Antibody Fv variants against nuclear transport factor 2B

The target is nuclear transport factor 2B from Mesangiospermae.

Target sequence: MSQMDPDAVSKAFVEHYYSTFDTNRVGLAGLYQEASMLTFEGQKIQGVQSIVAKLTSLPFQQCKHHISTVDCQPSGPASGMLVFVSGNLQLAGEEHALKFSQMFHLMPTPQGSFYVFNDIFRLNYA

Starting Fv, with the heavy and light chains each numbered sequentially: VH: QVQLVQSGAEVKKPGASVKVSCKAFGYTFIMHAIHWVRQAPGQGLEWVGWISPASGETNYAQKFQGRVTMTRDTSISTAYMELSRLRSDDTAVYYCARSKGFGVLFDIWGQGTMVTVSS VL: DIQMTQSPSSVSASVGDRVTIACRASESISLDLNWYQQRPGKAPQLLIYAAIVLQSGVPSRFSGSGSGTDFTLTINSLQPEDFATYYCQQTKDAEETFGGGTKLEIK

Predicted starting complex, target first:
Amino acid sequence: MSQMDPDAVSKAFVEHYYSTFDTNRVGLAGLYQEASMLTFEGQKIQGVQSIVAKLTSLPFQQCKHHISTVDCQPSGPASGMLVFVSGNLQLAGEEHALKFSQMFHLMPTPQGSFYVFNDIFRLNYA
Amino acid sequence: QVQLVQSGAEVKKPGASVKVSCKAFGYTFIMHAIHWVRQAPGQGLEWVGWISPASGETNYAQKFQGRVTMTRDTSISTAYMELSRLRSDDTAVYYCARSKGFGVLFDIWGQGTMVTVSS
Amino acid sequence: DIQMTQSPSSVSASVGDRVTIACRASESISLDLNWYQQRPGKAPQLLIYAAIVLQSGVPSRFSGSGSGTDFTLTINSLQPEDFATYYCQQTKDAEETFGGGTKLEIK
């Protein structure tokens, strides 16, 4: 885990995250922990239960994320990973997709996986 | 088809060592940790440890520190667990399991390897 | 280590019954709990992760609930293939621990 190619890890994470978001959103509970924080359009939300409640309550009943860019960097000696995503969110029944940006800070779990330590989501106005 | 295939049953005497293999098929071996879990006859599940196939980093349950060694050979997508100084209470089925690279869940298990330790 | 206590250790039930199985952690583990099913002579299979999420392919008659220290696996309308042993597993700490198991037997 700690010596993997950051680009390979970030690509795999992004595919997993948005596939889960779009097809089984409650499944995102497996990616967050009590220490995790989500900032969603400026609203700060702490902890896995509150984060999942927020994400499942969004008016995005049927949606598809289309990813345009993925950038990544190691986040220092603790084997963390910063992942920055841009793309479009297509909602069912809507003619226009929503442009978005999202930043994840992945940290290793004690079980040799990664979890989302920080998550910032922003819709892009212009 | 995604699967983990383990080596065959072993019979050992107390004091000996055993090495169990776990070969991965159908997925990118280095992207997922391999955990080892054992089950004594009629008993519950007991976690032994994990190995990162990418780095070779390991983490062992305290009960097994000093007696277990986990290794891997990425060229053949195979993980190994070696348990030394065997005792009769090490008699168990030893499983390997894949932990997904994201989140903590064991979604694929090997078929198990019976290790019998008897005098 | 976090201790996981599972109850009951065994339960007898009939096809069509509703069964609940409990798992308690010695300290809060938030949602860091998985449930596994193990049929006789087989490896365990993942049923539920993050306390509440069904693994792909698991029938909807299975559900998980709880957070913190108290968790429940519920099986609605038991089927013949559900007679097995069920284990919970905490995944919060570096050293993973399983509950003692609950054997579900046909009455």
């Amino acid at each position: 885990m700690s010596q993997m190619d950051p680009d390979a890890v970030s690509k795999a994470f992004v595919e997993h995250y948005y596939s889960t978001f779009d097809t089984n959103r409650v499944g995102l509970a497996g990616l967050y922990q009590e220490a995790s924080m989500l900032t969603f359009e400026g609203q700060k939300i702490q902890g896995v239960q509150s984060i999942v409640a927020k994400l499942t309550s969004l008016p995005f009943q049927q949606c598809k994320h289309h990813i345009s860019t993925v950038d990544c960097q190691p986040s220092g000696p603790a084997s963390g990973m910063l992942v920055f995503v841009s793309g479009n969110l297509q909602l069912a029944g809507e003619e226009h997709a929503l442009k978005f940006s999202q930043m994840f800070h992945l940290m290793p779990t004690p079980q040799g996986s990664f979890y989302v330590f920080n998550d910032i989501f922003r819709l892009n106005y212009a | 088809q995604v699967q983990l295939v383990q080596s065959g049953a072993e019979v050992k005497k107390p004091g000996a060592s055993v090495k169990v293999s776990c070969k991965a098929f159908g997925y990118t071996f280095i992207m997922h940790a391999i955990h080892w879990v054992r089950q004594a006859p009629g008993q519950g599940l007991e976690w032994v440890g994990w190995i990162s196939p990418a780095s070779g980093e390991t983490n062992y349950a305290q009960k097994f520190q000093g007696r277990v060694t986990m290794t891997r050979d990425t060229s053949i997508s195979t993980a190994y667990m070696e348990l030394s100084r065997l005792r009769s209470d090490d008699t168990a089925v030893y499983y390997c399991a894949r932990s997904k690279g994201f989140g903590v869940l064991f979604d694929i298990w090997g078929q198990g390897t019976m290790v019998t330790v008897s005098s | 280590d976090i201790q996981m206590t599972q109850s009951p250790s065994s339960v007898s039930a009939s096809v069509g019954d509703r069964v609940t199985i409990a798992c308690r952690a010695s300290e809060s583990i938030s949602l860091d709990l998985n449930w596994y099913q193990q049929r006789p002579g087989k490896a365990p299979q993942l049923l539920i992760y993050a306390a509440i999420v069904l693994q792909s392919g698991v029938p909807s008659r299975f559900s998980g609930s709880g957070s913190g220290t108290d968790f429940t696996l519920t099986i609605n309308s038991l089927q013949p293939e559900d007679f097995a042993t069920y284990y919970c597993q905490q995944t919060k700490d570096a050293e993973e621990t399983f509950g003692g198991g609950t054997k579900l037997e046909i009455k």

All structures and binding effects described here are computed predictions rather than measurements.

1. The first candidate carries light V53Y in CDR-L2, where the valine rests against V26 and G27 of a target helix. Predicted binding is greatly reduced, and the starting design remains the current lead. The variant cannot be placed reliably on the target, so its contacts are unknown. A tyrosine ring may be too large for a spot this close to the helix backbone.

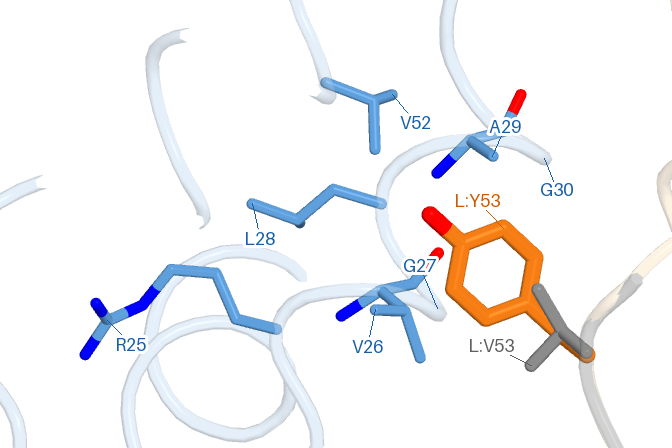
Light V53Y overlaid on the starting pose near target V26 and G27, with the old side chain gray, the new one orange and target residues blue. Dashes in these pictures mark polar contacts in a single prediction; some don't hold up in repeat predictions, and the text doesn't count them.

2. Heavy M31F replaces a CDR-H1 methionine that contacts target M4 and V9. Predicted binding is essentially unchanged, and the edit is not kept. The phenylalanine still touches target M4 and exchanges V9 for A8 and A12. This nonpolar patch appears to accept either side chain, with one set of contacts standing in for the other.

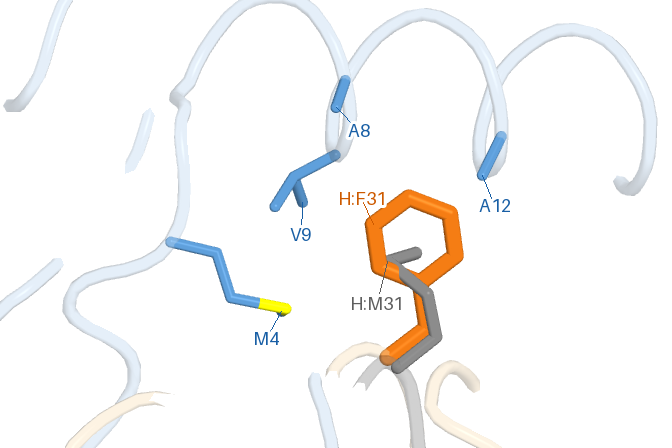
Heavy M31F beside target M4, A8, V9 and A12.

3. Heavy K100G removes the side chain of a CDR-H3 lysine whose backbone hydrogen-bonds to target S113. Predicted affinity is much higher, and this candidate becomes the current lead. Glycine makes the same bond, so the contacts do not explain the gain. It may allow a less strained loop conformation, or spare the interface a bulky, charged group that has no partner.

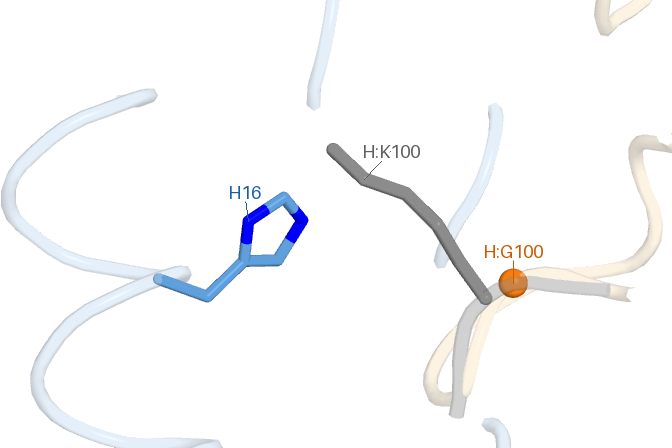
Heavy K100G with target H16.

4. This candidate combines heavy S55K in CDR-H2 with light K92A and D93V in CDR-L3. In the current lead, the serine shares a backbone hydrogen bond with target S2, the lysine grazes target P110 and Q111, and the aspartate backbone bonds to Q111. The combination is a poorer predicted binder and is set aside. Heavy K55 loses the S2 bond and only brushes target S79, light A92 grazes Q111, and light V93 retains the backbone bond. The lost bond or the rearranged charges could be responsible, but the edits cannot be judged separately.

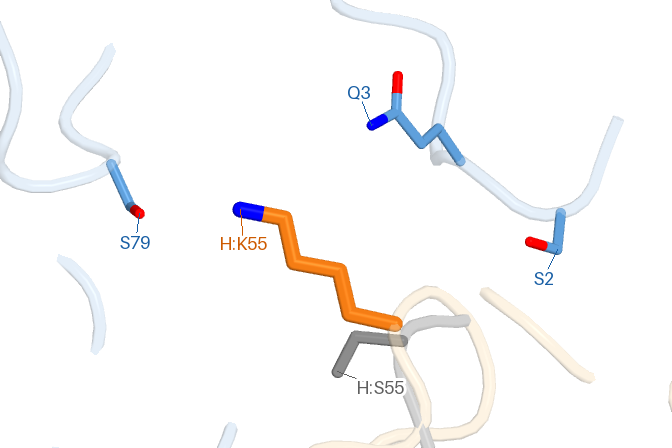
Heavy S55K with target S2, Q3 and S79.

5. Heavy V104L lengthens a CDR-H3 side chain that lies against target T109 and Q111. Predicted binding is sharply reduced, so valine stays. Leucine touches the same residues, but heavy S99 loses its hydrogen bond to target S113, and heavy G101 and G103 lose their backbone pairing with target F114. A new bond from heavy G101 to S113 and a contact between light S30 and target E34 do not compensate. The extra bulk probably shifts the loop out of alignment with the target strand.

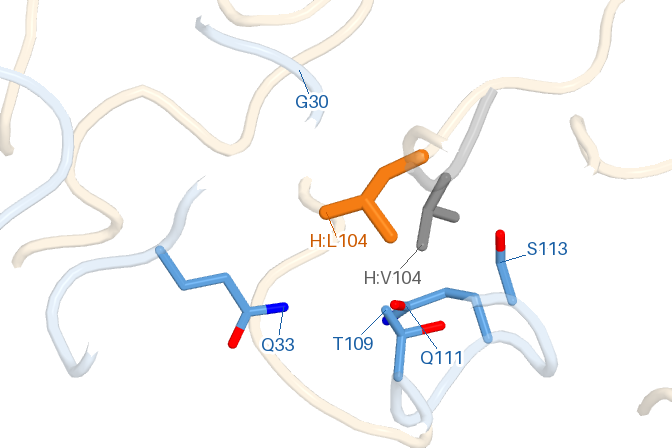
Heavy V104L among target T109, Q111 and S113.

6. Heavy W50Q alters the CDR-H2 tryptophan that covers target P110, Q111 and G112 and hydrogen-bonds to the P110 backbone. The candidate is far inferior by the score and is dropped. Glutamine contacts only Q111. Heavy A33 also parts from target G112 and heavy H35 loses its bond to the Q111 backbone, although light S30 gains contact with target E34. The broad indole ring likely holds this target turn where neighboring binder residues can reach it.

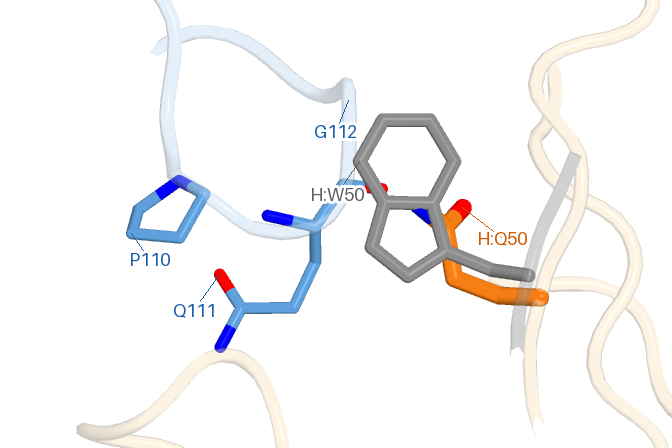
Heavy W50Q at target P110, Q111 and G112.

7. Heavy V104A shortens the valine that meets target T109 and Q111. Predicted affinity is lower, and the current lead stands. Alanine reaches Q111 but not T109, heavy W50 no longer presses against target P110, and heavy G101 loses its backbone bond with target F114. Since leucine also breaks that bond, valine seems to be a spacer of suitable size for seating the loop.

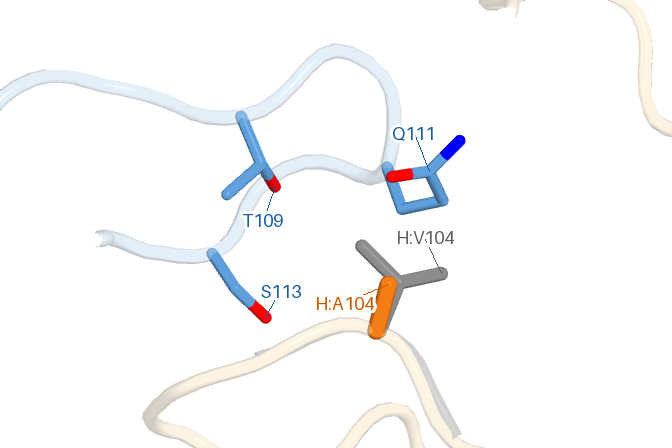
Heavy V104A with target T109, Q111 and S113.

8. Heavy G101V adds a branched side chain to the CDR-H3 glycine that pairs with the backbone of target F114. Predicted binding is improved, and the edit joins heavy K100G in the current lead. The pairing persists, and the light K92 backbone gains a hydrogen bond to target Q111. Valine adds no packing contact of its own, but its preference for extended conformations may steady the loop against the strand.

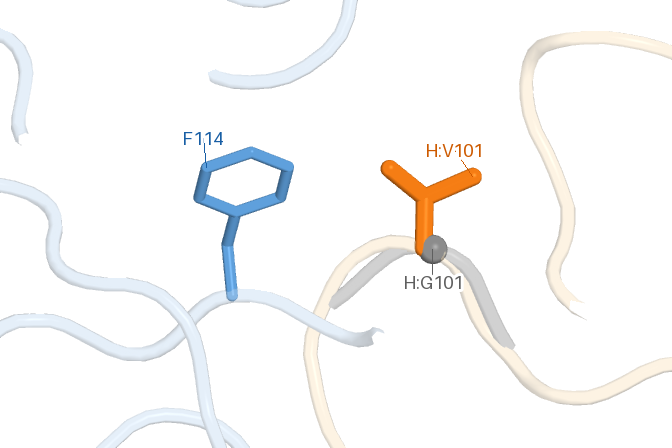
Heavy G101V next to target F114.

9. Heavy S55Q replaces a CDR-H2 serine that, in the current lead, only skims target S2 and Q3. Predicted affinity is about the same, and serine is retained. Glutamine lies against target M1 and hydrogen-bonds to its backbone, while heavy M31 loses contact with target M4. These changes may cancel, or contacts with a presumably mobile chain end may be worth little.

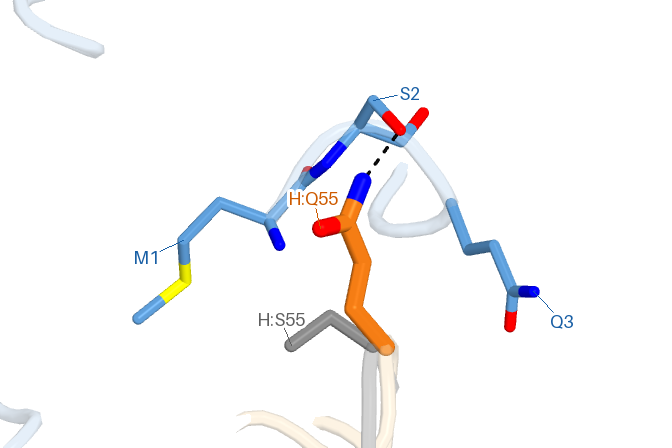
Heavy S55Q near target M1, S2 and Q3.

10. Heavy W50S puts a small polar residue in place of the tryptophan that spans target P110 to G112 and bonds to the P110 backbone. The edit is expected to hurt binding and is not carried forward. Serine makes no stable contact with the target. Heavy H35 and light K92 lose their hydrogen bonds to target Q111, and light I52 loses a contact with target V26. As with glutamine, removing the ring appears to loosen the interface beyond the edited site.

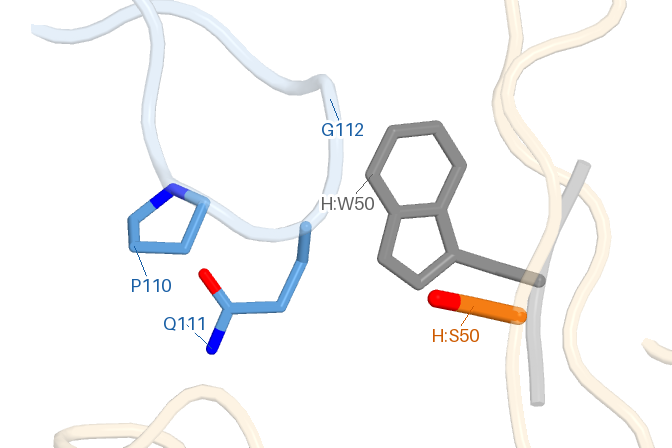
Heavy W50S facing target P110, Q111 and G112.

11. Light Y49F removes the hydroxyl from a framework tyrosine that sits against target G30. Predicted binding is effectively unchanged, and the current lead keeps tyrosine. Phenylalanine makes the same contact, which suggests that the hydroxyl contributes little here.

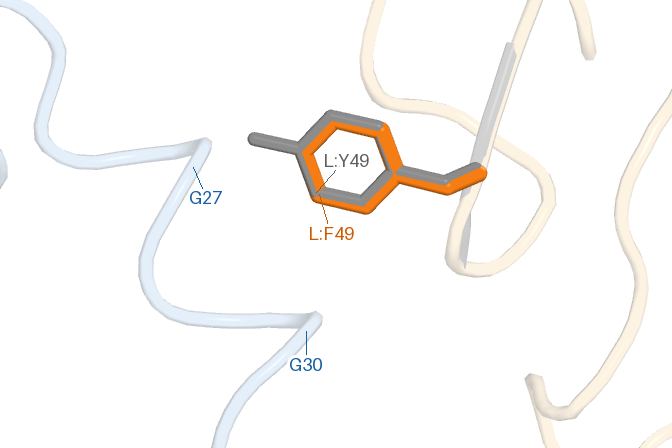
Light Y49F beside target G27 and G30.

12. Heavy S55N introduces a short amide where serine lightly touches target S2 and Q3. The candidate is roughly level by the score and is not adopted. Asparagine makes only glancing contact with S2. Together with the glutamine result, this points to a peripheral position with little preference among neutral polar side chains.

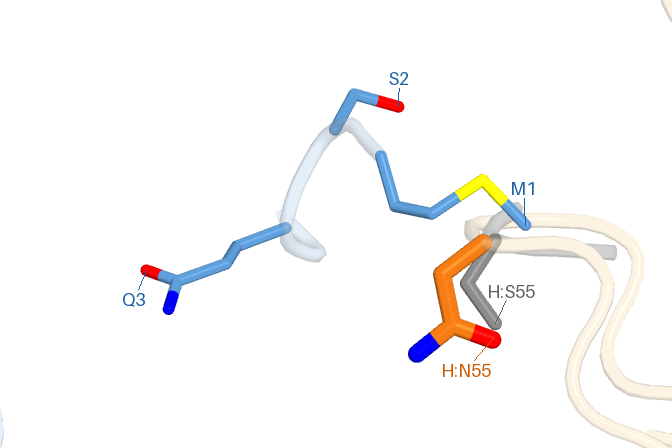
Heavy S55N with target M1, S2 and Q3.

13. This candidate carries heavy G103V in CDR-H3, light D32N in CDR-L1 and light E96L in CDR-L3. The glycine backbone hydrogen-bonds to target S113 and F114, the aspartate has no persistent target contact, and the glutamate lies against target Q111. The result is a better predicted binder, and all three edits enter the current lead. Heavy V103 trades the backbone bonds for packing against target G30, light N32 hydrogen-bonds to target Q33, and light L96 keeps the Q111 contact. Light Y49 and I52 lose touch with target G30 and V26, respectively. The new contacts may help, as may removing acidic groups that are costly to bury, but no single edit can be credited.

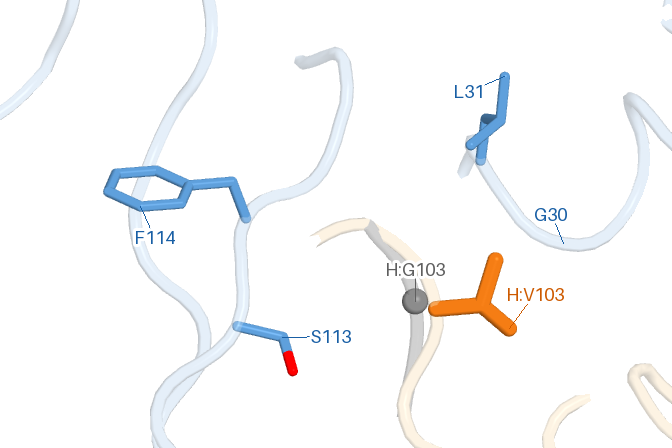
Heavy G103V among target G30, L31, S113 and F114.

14. Heavy I30T in CDR-H1, heavy F102V in CDR-H3 and light S30H in CDR-L1 are made together. The isoleucine grazes target M4, the phenylalanine nestles among target V9, A12, F13, H16 and F114, and the serine touches and hydrogen-bonds to target E34. Predicted affinity is much lower, and none of the edits is kept. Heavy V102 contacts target F13, H16 and L31 but no longer V9, A12 or F114. Heavy T30 still grazes M4, and light H30 keeps the E34 interactions and adds target V48. Elsewhere, heavy M31 shifts from target M4 to A8, light I52 regains target V26, light L31 loses target Q49, and light N32 loses its bond to target Q33. An underfilled hydrophobic pocket is a plausible cause, although the other edits may contribute.

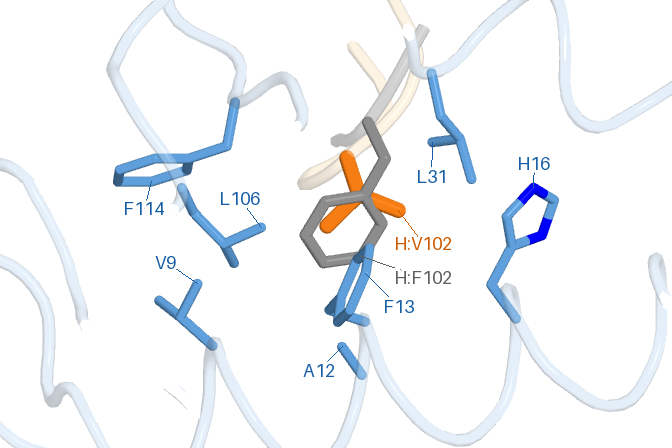
Heavy F102V amid target V9, A12, F13, H16, L31 and F114.

15. Heavy G100T and F102M in CDR-H3 accompany light L31K in CDR-L1. The glycine backbone bonds to target S113, the phenylalanine occupies the pocket of target V9, A12, F13, H16 and F114, and the leucine rests on target V48 and Q49. Predicted binding is greatly reduced, leaving the current lead in place. Heavy T100 keeps its bond, heavy M102 gains target L31 but misses V9 and A12, and light K31 makes no lasting contact. Heavy M31 adds target A8, while heavy A33 loses target G112 and light K92 loses its bond to target Q111. Loss of the aromatic ring, the leucine packing or the glycine's flexibility could each matter, and this candidate does not distinguish them.

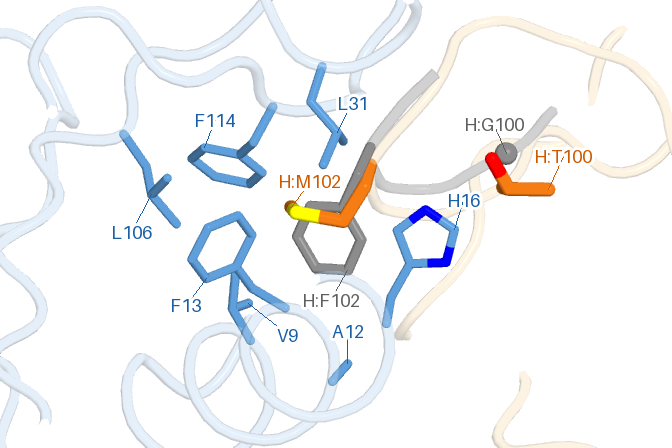
Heavy F102M and G100T with target V9, A12, F13, H16, L31 and F114.

Candidate 13 is the best of the series, carrying heavy K100G, G101V and G103V with light D32N and E96L. Its predicted binding is far better than that of the starting design, and its interface is modelled with confidence.

Final design: VH: QVQLVQSGAEVKKPGASVKVSCKAFGYTFIMHAIHWVRQAPGQGLEWVGWISPASGETNYAQKFQGRVTMTRDTSISTAYMELSRLRSDDTAVYYCARSGVFVVLFDIWGQGTMVTVSS VL: DIQMTQSPSSVSASVGDRVTIACRASESISLNLNWYQQRPGKAPQLLIYAAIVLQSGVPSRFSGSGSGTDFTLTINSLQPEDFATYYCQQTKDAELTFGGGTKLEIK

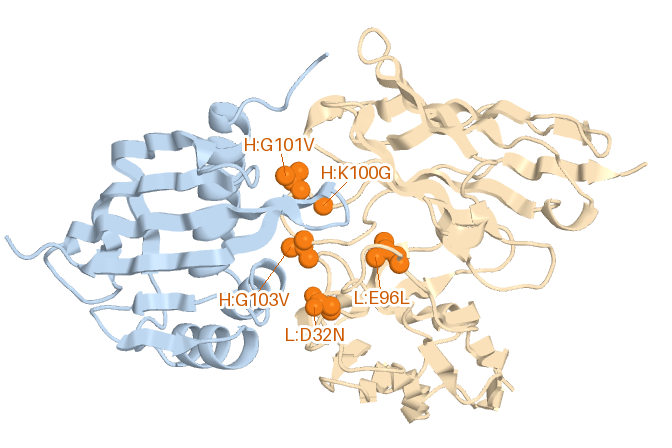
The whole final complex, with the target pale blue, the binder pale orange and the side chains that differ from the start as orange spheres.

The predictions favor a binder that lays CDR-H3 along target S113 and F114 and fills the adjoining hydrophobic pocket. That means glycine at heavy 100, valine at heavy 101 with its backbone paired to F114, and valine at heavy 104. Phenylalanine appears to suit the pocket at heavy 102, though its replacements come only with other edits. The target turn from P110 to G112 is best served by tryptophan at heavy 50, with heavy H35 and the backbone of light 91 to 93 bonding to target Q111. Valine at heavy 103, asparagine at light 32 and leucine at light 96 are favored as a set.

The predictions argue against a large aromatic residue at light 53, a longer or shorter side chain at heavy 104, smaller polar residues at heavy 50, and lysine at heavy 100 or, less certainly, light 31. Conservative changes at heavy 31, heavy 55 and light 49 are expected to make little difference.